# Nanobody variants against an Erwiniaceae peptidase

A tryptophan sits on a strand at this site of an Erwiniaceae peptidase, among other largely hydrophobic strand residues bordered by polar and charged loops. The structures and binding outcomes described here all come from computational prediction, not measurement.

Target sequence: MAFQNPAQNFAEQRLNLGDLVTLSPHSTFLVRSDSSYPEAGIMQGSVLAIDRAITPQHRHIIVAEVEGELVLRRLLINPVSALQELRGDETITLLDESQELPVWGVVAYALTDVAGLGFHHPPDE

Starting nanobody: QVQLVESGGGLVQPGGSLRLSCAASGFTFSSYAMTWVRQAPGKGPEWIATISQGGGTAYADSTKGRFTISRDNAKNTLYLQMTSLKPEDTALYYCARLSFGYDGGSLFGFRGPGTQVTVSS

Modelled complex:
């Protein structure tokens, strides 16, 4: 049992956003976005939690592996398999239905800094 | 400032092995997924492997089974163990923090200058 330090009298209870979600450390990759994708709720500088263990479903935001490159897309499965770009004309590219879906991982969460405050380091450990 | 410095490249015969290292500084290395990328002359960047903060790994089909990505968070160092090297593995190899740009394509803006790997007889 730790002995109390007088400085601990100034501690405040804070909400810990990390406690709101369950992230598997072995299947989840944290990546920054350098661009905004408003329809997906992703702003420039957002932290994306990409989970490779989630089964991809229709309209998930995914990271696809296309010709040796990882790309963000919306996965469309109904009525046919396709990838949709998240910005600009949102071009839809049909996928060959005889092949596996090229899903590398599913974007499970995005932490977005909407006020522009930046992400802070914990004060101390 | 963010700095990534690769080393360990060189000339090797087909079937040979090399171990690449990437020394990181200027950011909290243990908080980020890290990636190896290669670029052959006249081609665009090719994603090779990514390792999560917690050690989860993913590999491109072209290198799966031959390359192993690893990290040592205490030393702020990323590694790529390459075996069974082929002439088509000849490229500039660099480590990077992965991000996504305007069209959703991969960006490797936080990267080192790279280390050359040449596989030839």
């Amino acid at each position: 049992m730790a002995f109390q330090n007088p400085a601990q009298n100034f501690a405040e209870q804070r909400l810990n956003l990390g406690d709101l979600v369950t992230l598997s450390p072995h299947s989840t990759f944290l990546v920054r976005s350098d661009s905004s994708y408003p329809e997906a709720g992703i702003m420039q500088g957002s932290v994306l939690a990409i989970d490779r263990a989630i089964t991809p479903q229709h309209r998930h935001i995914i990271v696809a592996e296309v010709e040796g490159e990882l790309v963000l897309r919306r996965l469309l499965i109904n009525p046919v398999s396709a990838l949709q770009e998240l910005r600009g004309d949102e071009t839809i590219t049909l996928l060959d239905e005889s092949q596996e879906l090229p899903v590398w991982g599913v974007v499970a969460y995005a932490l977005t800094d909407v006020a522009g405050l930046g992400f802070h380091h914990p004060p101390d450990e | 400032q963010v700095q990534l410095v690769e080393s360990g490249g060189g000339l090797v015969q087909p079937g040979g092995s090399l171990r690449l290292s990437c020394a990181a500084s200027g950011f909290t290395f243990s908080s980020y997924a890290m990636t190896w990328v290669r670029q052959a002359p006249g081609k665009g960047p090719e994603w090779i492997a990514t390792i999560s903060q917690g050690g989860g790994t993913a590999y491109a089909d072209s290198t799966k089974g031959r390359f192993t990505i690893s990290r040592d968070n205490a030393k702020n160092t990323l590694y790529l163990q390459m075996t069974s090297l082929k002439p088509e593995d000849t490229a500039l190899y660099y480590c990077a923090r992965l991000s996504f740009g305007y069209d959703g394509g991969s960006l490797f803006g936080f990267r080192g200058p790279g280390t050359q790997v040449t596989v030839s007889s």

Residues are numbered sequentially along each chain, not by an antibody scheme. Each mutant is made from and compared with the working design, the best nanobody up to that point.

1. A33L, G101A and G104I together are expected to reduce affinity sharply. In the starting nanobody, Ala33 of CDR1 rests on target Phe29, while the backbones of Gly101 and Gly104 in CDR3 hydrogen-bond to target Tyr37 and Leu72, respectively. The mutant cannot be placed reliably. Larger side chains may crowd these close approaches, but no single mutation can be blamed.

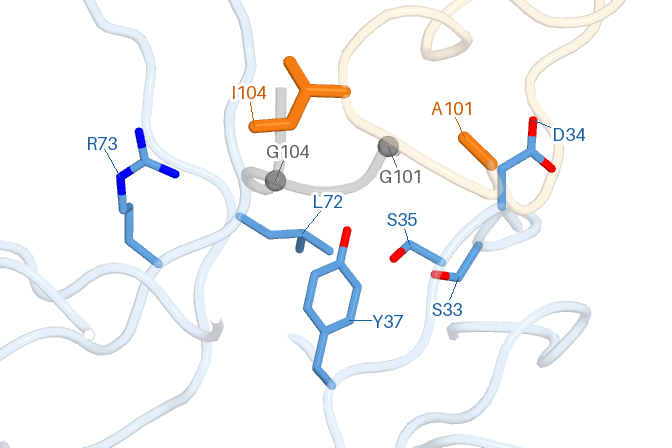
G104I and G101A laid onto the earlier pose near target Tyr37 and Leu72, with old side chains gray, new ones orange and target residues blue. Here and below, any dashes link polar atoms that lie close in one sampled model; some don't hold up in repeat predictions, and the text doesn't count them.

2. L98F, in CDR3, is predicted to be beneficial. Leucine packs against target Val31, whereas phenylalanine also reaches Leu70 and Trp104, so the broader ring probably covers this hydrophobic patch better. Nearby, binder Phe100 gains contact with target Ile50. L98F enters the working design.

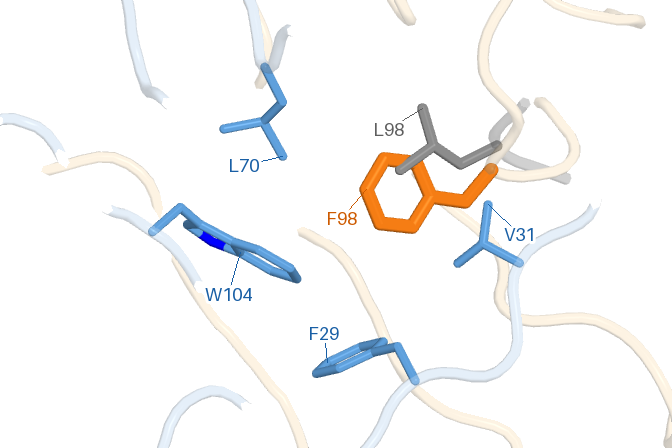
L98F beside target Phe29, Val31, Leu70 and Trp104.

3. The mutant with T57Y, G105D and L107K comes out behind in the prediction. Position 57 in CDR2 stays at the fringe of the interface. In CDR3, Asp105 forms a salt bridge with target Arg73 but lies near the like charge of Glu69, and Lys107 loses leucine's packing on that glutamate. Either cost could outweigh the new bridge.

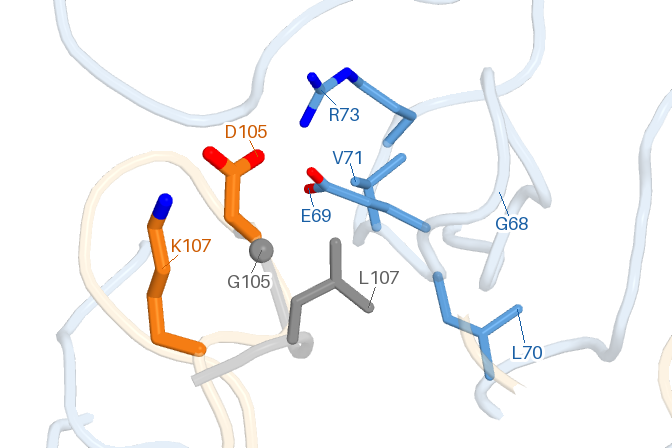
G105D and L107K near target Glu69, Leu70 and Arg73.

4. Pairing Q53L with G104S is predicted to be strongly deleterious. Leu53 in CDR2 still packs against target Leu30 and hydrogen-bonds to it through the backbone. Ser104 exchanges glycine's backbone bonds to target Tyr37 and Leu72 for a bond to Arg73, and binder Phe100 loses its backbone bond to target Arg32. CDR3 may be less well seated, though neither mutation is tested alone.

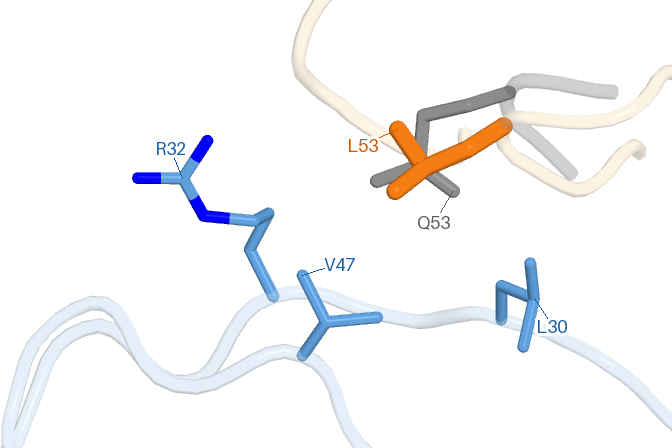
Q53L near target Leu30, Arg32 and Val47, with the old binder laid onto the new pose.

5. D103I, in CDR3, is expected to reduce affinity. It removes a like charge near target Glu69, but also a backbone hydrogen bond to Arg73, and isoleucine finds no lasting partner. Binder Gly101 and Gly104 lose their bonds to target Tyr37, and Gly104 its bond to Leu72, suggesting that the aspartate helps maintain the loop's shape.

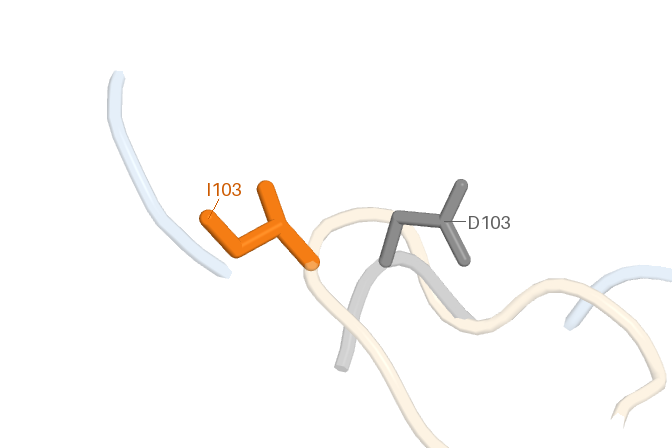
D103I, with no target residue close enough to be drawn.

6. With S99G and Y102F in CDR3, the nanobody falls behind in the prediction. Glycine gives up serine's hydrogen bond to target Asp34. Phe102 still leans on target Arg87, but the backbone bond from this position to Ser35 disappears. A more flexible loop could account for these losses.

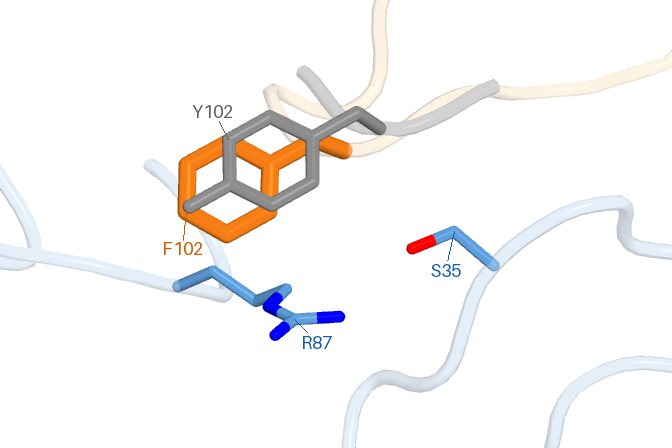
Y102F beside target Ser35 and Arg87.

7. I51Y and S52N, both in CDR2, are expected to enhance affinity. Tyr51 has no consistent contact with the target. Asn52 keeps the packing on target Phe29 and hydrogen-bonds to the backbone of Thr28, where serine bonded to that of Pro25. The nanobody also shifts, bringing framework Pro45 against target Gly68 and framework Trp47 against target Arg52. The longer amide may suit this stretch of backbone, although an indirect effect of Tyr51 is possible. Both mutations are carried forward.

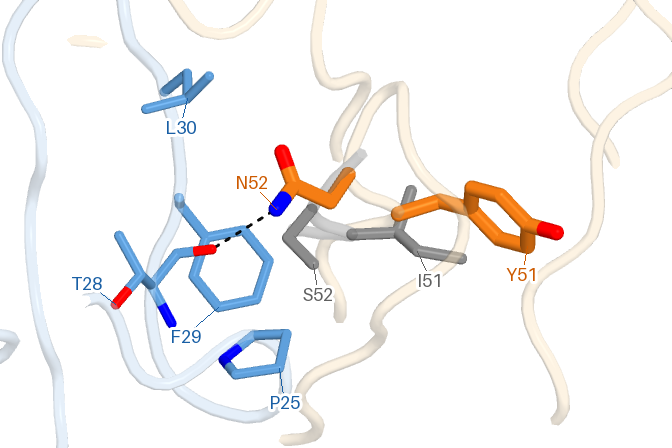
S52N and I51Y near target Pro25, Thr28 and Phe29.

8. Combining F98L, S99G and Y102F is predicted to be highly deleterious. No dependable pose emerges. In the working design, Phe98 covers target Val31, Leu70 and Trp104, Ser99 grazes the surface, and Tyr102 lies against target Asp34 and Gln44. The result fits the preference for phenylalanine in mutant 2 and the cost of the other pair in mutant 6.

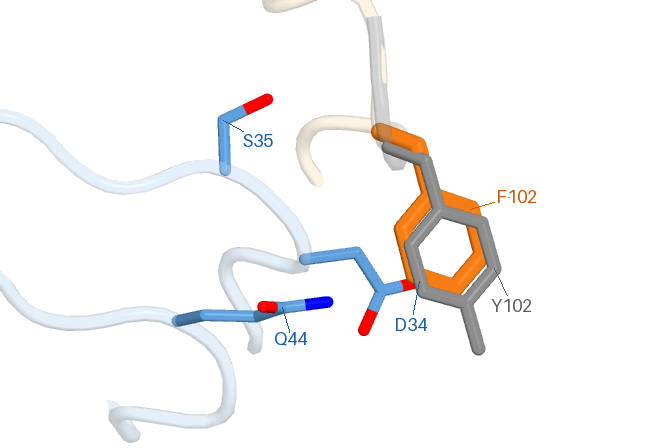
Y102F near target Asp34, Ser35 and Gln44.

9. F100L, in CDR3, is predicted to be neutral and is not kept. Leucine retains the backbone hydrogen bonds to target Arg32 and Asp34 and the packing on Ser33 and Leu72, while giving up Val31 and Leu48. An aromatic ring seems unnecessary here if a hydrophobic side chain and the backbone pairing remain.

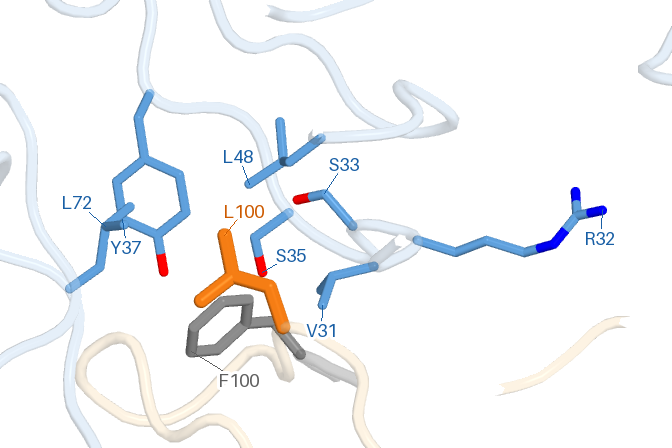
F100L among target Val31, Ser33, Leu48 and Leu72.

10. G105D alone comes out level in the prediction, leaving the working design unchanged. Where glycine only brushes the target, aspartate packs against Tyr37 and Val71, pairs with the Leu72 backbone and forms a salt bridge with Arg73. Binder Gly101 loses its backbone pairing with target Ser35, which, along with the cost of taking a charge out of water, may cancel the gains.

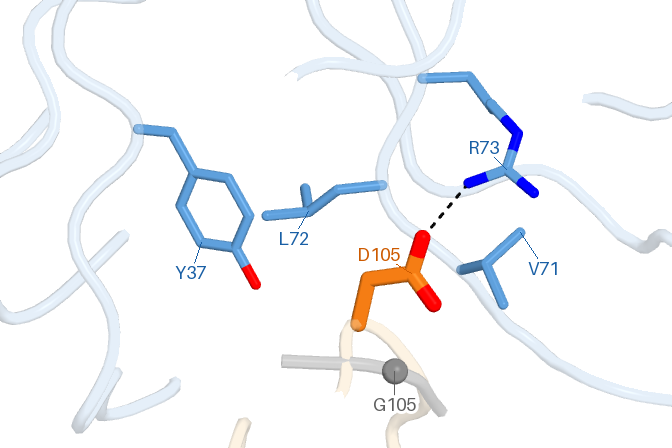
G105D beside target Tyr37, Val71, Leu72 and Arg73.

11. A large drop in affinity is expected from N52Y with F100W. Binder Asn52 normally bonds to the target Thr28 backbone, and Phe100 sits among target Val31, Ser33, Leu48 and Leu72. The bigger rings may not fit, but the modelled complex is too uncertain to show which is responsible.

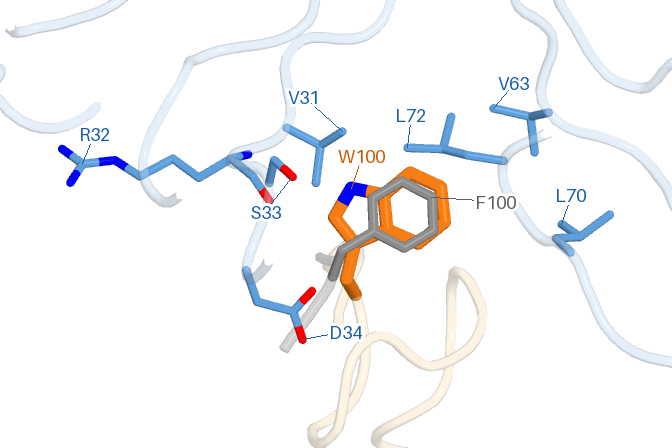
F100W near target Val31, Val63, Leu70 and Leu72.

12. S99G, D103K and F108M, all in CDR3, put the nanobody far behind in the prediction. Position 99 remains marginal, Lys103 loses aspartate's backbone bond to target Arg87, and Met108 keeps contact with target Glu69 but not Leu70. The pose also moves. A positive charge near an arginine, reduced hydrophobic cover and a looser loop are all plausible causes.

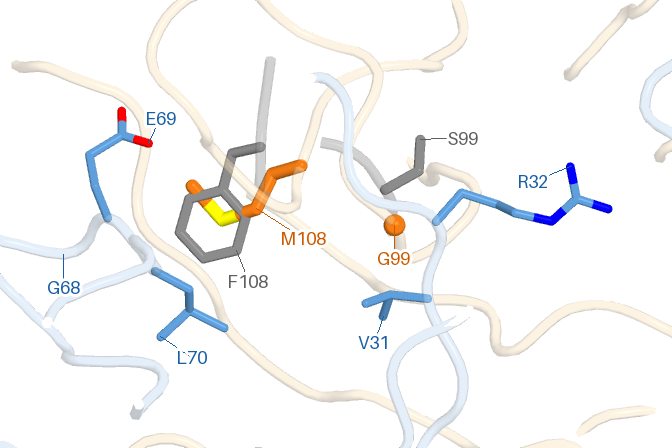
F108M and S99G near target Val31, Arg32, Glu69 and Leu70.

13. The CDR3 mutations F98E, G101S and G104L are expected to reduce affinity greatly. The mutant has no well-defined placement. Glutamate would put a charge where Phe98 meets target Val31, Leu70 and Trp104, probably a poor match. Replacing Gly101, which pairs with the target Ser35 backbone, and the lightly engaged Gly104 may also strain the loop.

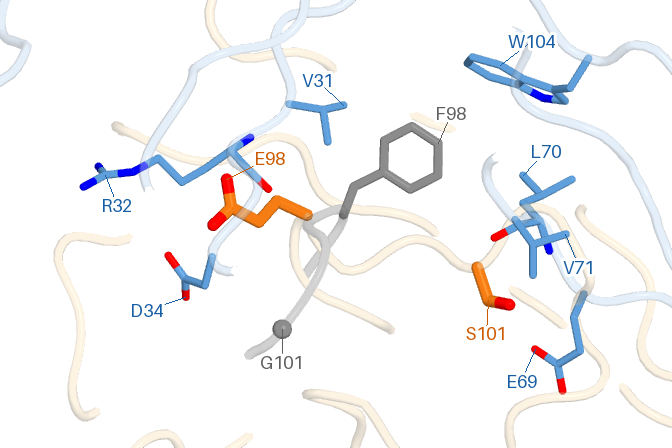
F98E and G101S laid onto the earlier pose near target Val31, Asp34, Leu70 and Trp104.

14. F98L with S99G is predicted to be severely deleterious. As in mutant 8, no reliable pose is found, so that loss does not require Y102F. Removing the ring from target Leu70 and Trp104 is a likely contributor, and glycine may add unwanted flexibility next to it.

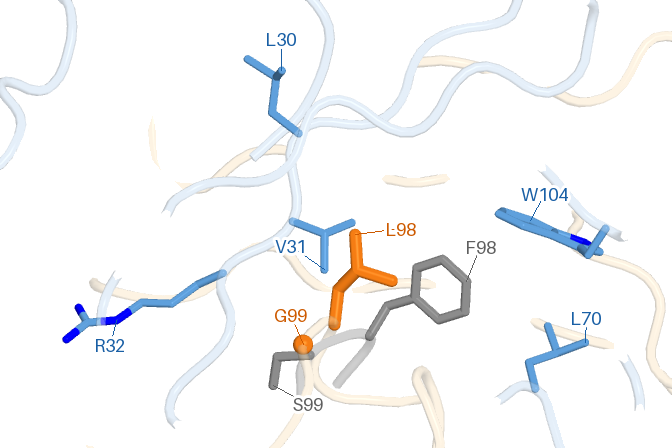
F98L and S99G near target Val31, Arg32, Leu70 and Trp104.

15. The combination of Q53L, Y102P and F108T comes out far behind in the prediction. In a shifted pose, Leu53 packs against target Leu30, Val47 and His121. However, Pro102 gives up tyrosine's contacts with target Asp34 and Gln44, Thr108 loses phenylalanine's hold on target Glu69 and Leu70, and framework Trp47 leaves target Trp104. The added CDR2 contacts apparently cannot replace this aromatic packing.

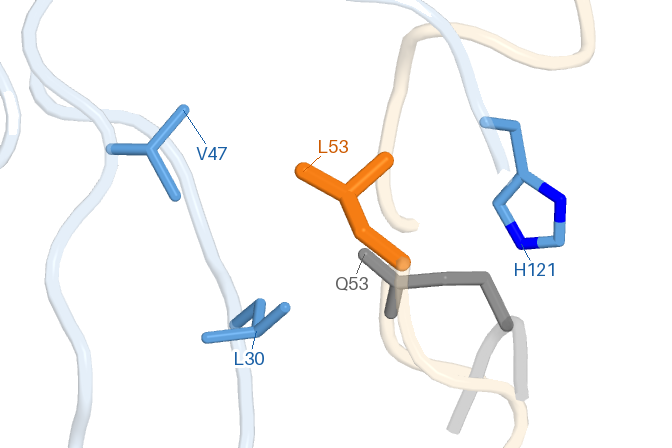
Q53L beside target Leu30, Val47 and His121.

16. Together, F100L, G104S and G105D are expected to enhance affinity. Leu100 preserves the backbone bonds and most of the packing of phenylalanine. The Ser104 backbone hydrogen-bonds to target Ser35 and Tyr37, which glycine only skims, while Asp105 pairs with the target Leu72 backbone and forms a salt bridge with Arg73. Since F100L and G105D are each neutral alone, the gain probably comes from serine or from the combination. G104S also appears in the unfavorable mutant 4, but with a different partner mutation and in a design where Gly104 itself bonds to target Leu72. All three mutations join the working design.

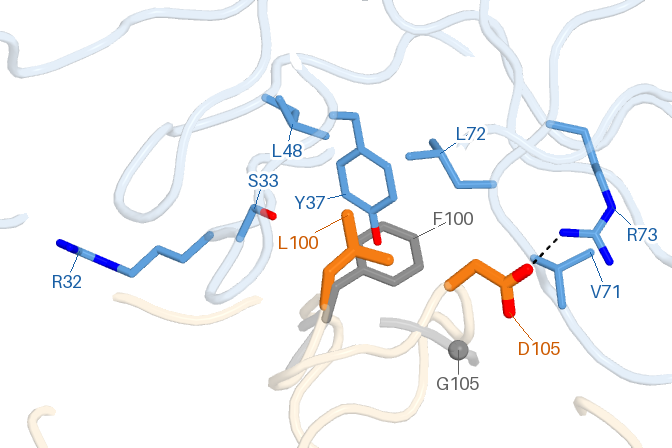
F100L and G105D near target Ser33, Tyr37, Leu72 and Arg73.

17. Q53Y, A58E and L107W are predicted to be strongly deleterious as a set. In the working design, Gln53 bonds to target Leu30, Ala58 of CDR2 touches target Arg52, and Leu107 nestles among target Val31, Val63, Leu70 and Val71. Tryptophan may be too large for that space, but without a trustworthy pose the cause remains open.

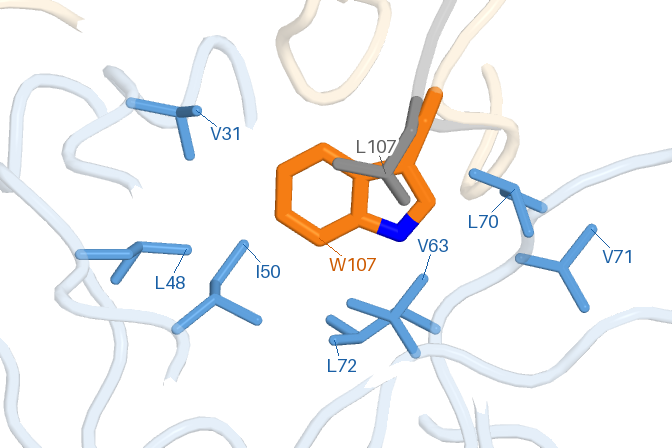
L107W among target Val31, Val63, Leu70 and Val71.

18. With N52D, S99T and S104K, affinity is expected to fall steeply. Asp52 stays on target Phe29 but bonds to the backbone of Leu30 instead of Pro25 and Thr28, perhaps because it lacks asparagine's side-chain hydrogen-bond donor. Thr99 gains packing on target Arg32, while Lys104 loses the backbone bonds to target Ser35 and Tyr37. The disrupted hydrogen bonding in either loop could explain the result.

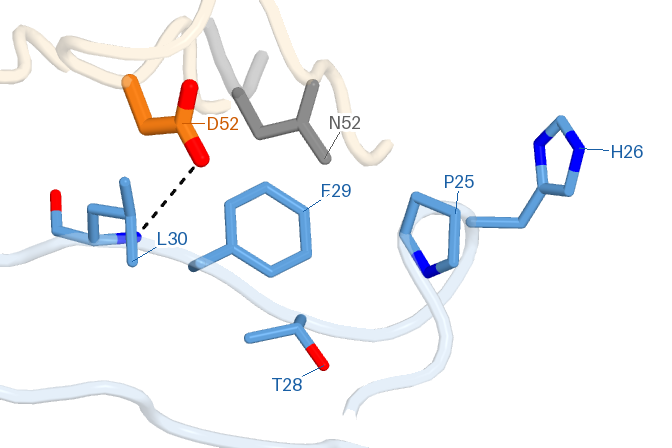
N52D near target Pro25, Thr28, Phe29 and Leu30.

The best design overall is mutant 16, which carries I51Y, S52N, L98F, F100L, G104S and G105D. It comes out far ahead of the starting nanobody in the prediction, with a confidently modelled interface.

Final sequence: QVQLVESGGGLVQPGGSLRLSCAASGFTFSSYAMTWVRQAPGKGPEWIATYNQGGGTAYADSTKGRFTISRDNAKNTLYLQMTSLKPEDTALYYCARFSLGYDSDSLFGFRGPGTQVTVSS

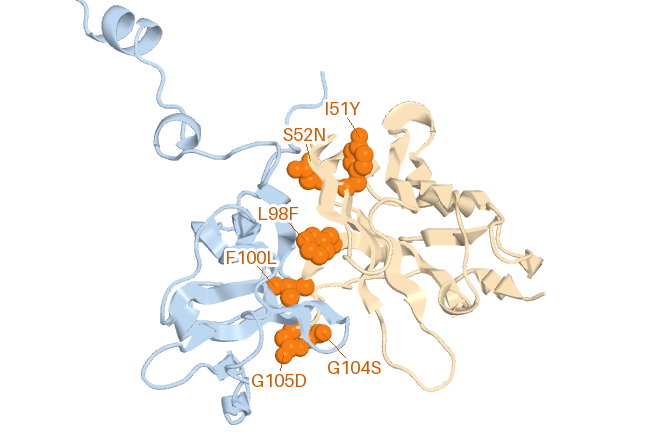
The final complex, with the target pale blue, the binder pale orange and side chains that differ from the start as orange spheres.

The predictions favor a binder that covers the target's hydrophobic strands and hydrogen-bonds to the adjoining backbone. The clearest preference is for phenylalanine at binder position 98, over target Val31, Leu70 and Trp104. Binder Trp47, Leu107 and Phe108 extend that cover, and position 100 accepts leucine or phenylalanine. In CDR2, the favored arrangement has Asn52, introduced alongside Tyr51, and Gln53 offering amides to the target backbone around Phe29.

At the polar edge, the predictions favor aspartate at binder position 103, which finally pairs with target Arg87. They also favor a small residue at 104 and an aspartate at 105 facing target Arg73, although the gain from Ser104 and Asp105 is seen only together with Leu100. The changes most clearly to avoid are leucine at 98 and isoleucine at 103. Evidence from combined mutations, which is less certain, also argues against a charge at 98, glycine at 99, bulky residues at 52 or 104, tryptophan at 100 or 107, and loss of the aromatic rings at 102 and 108.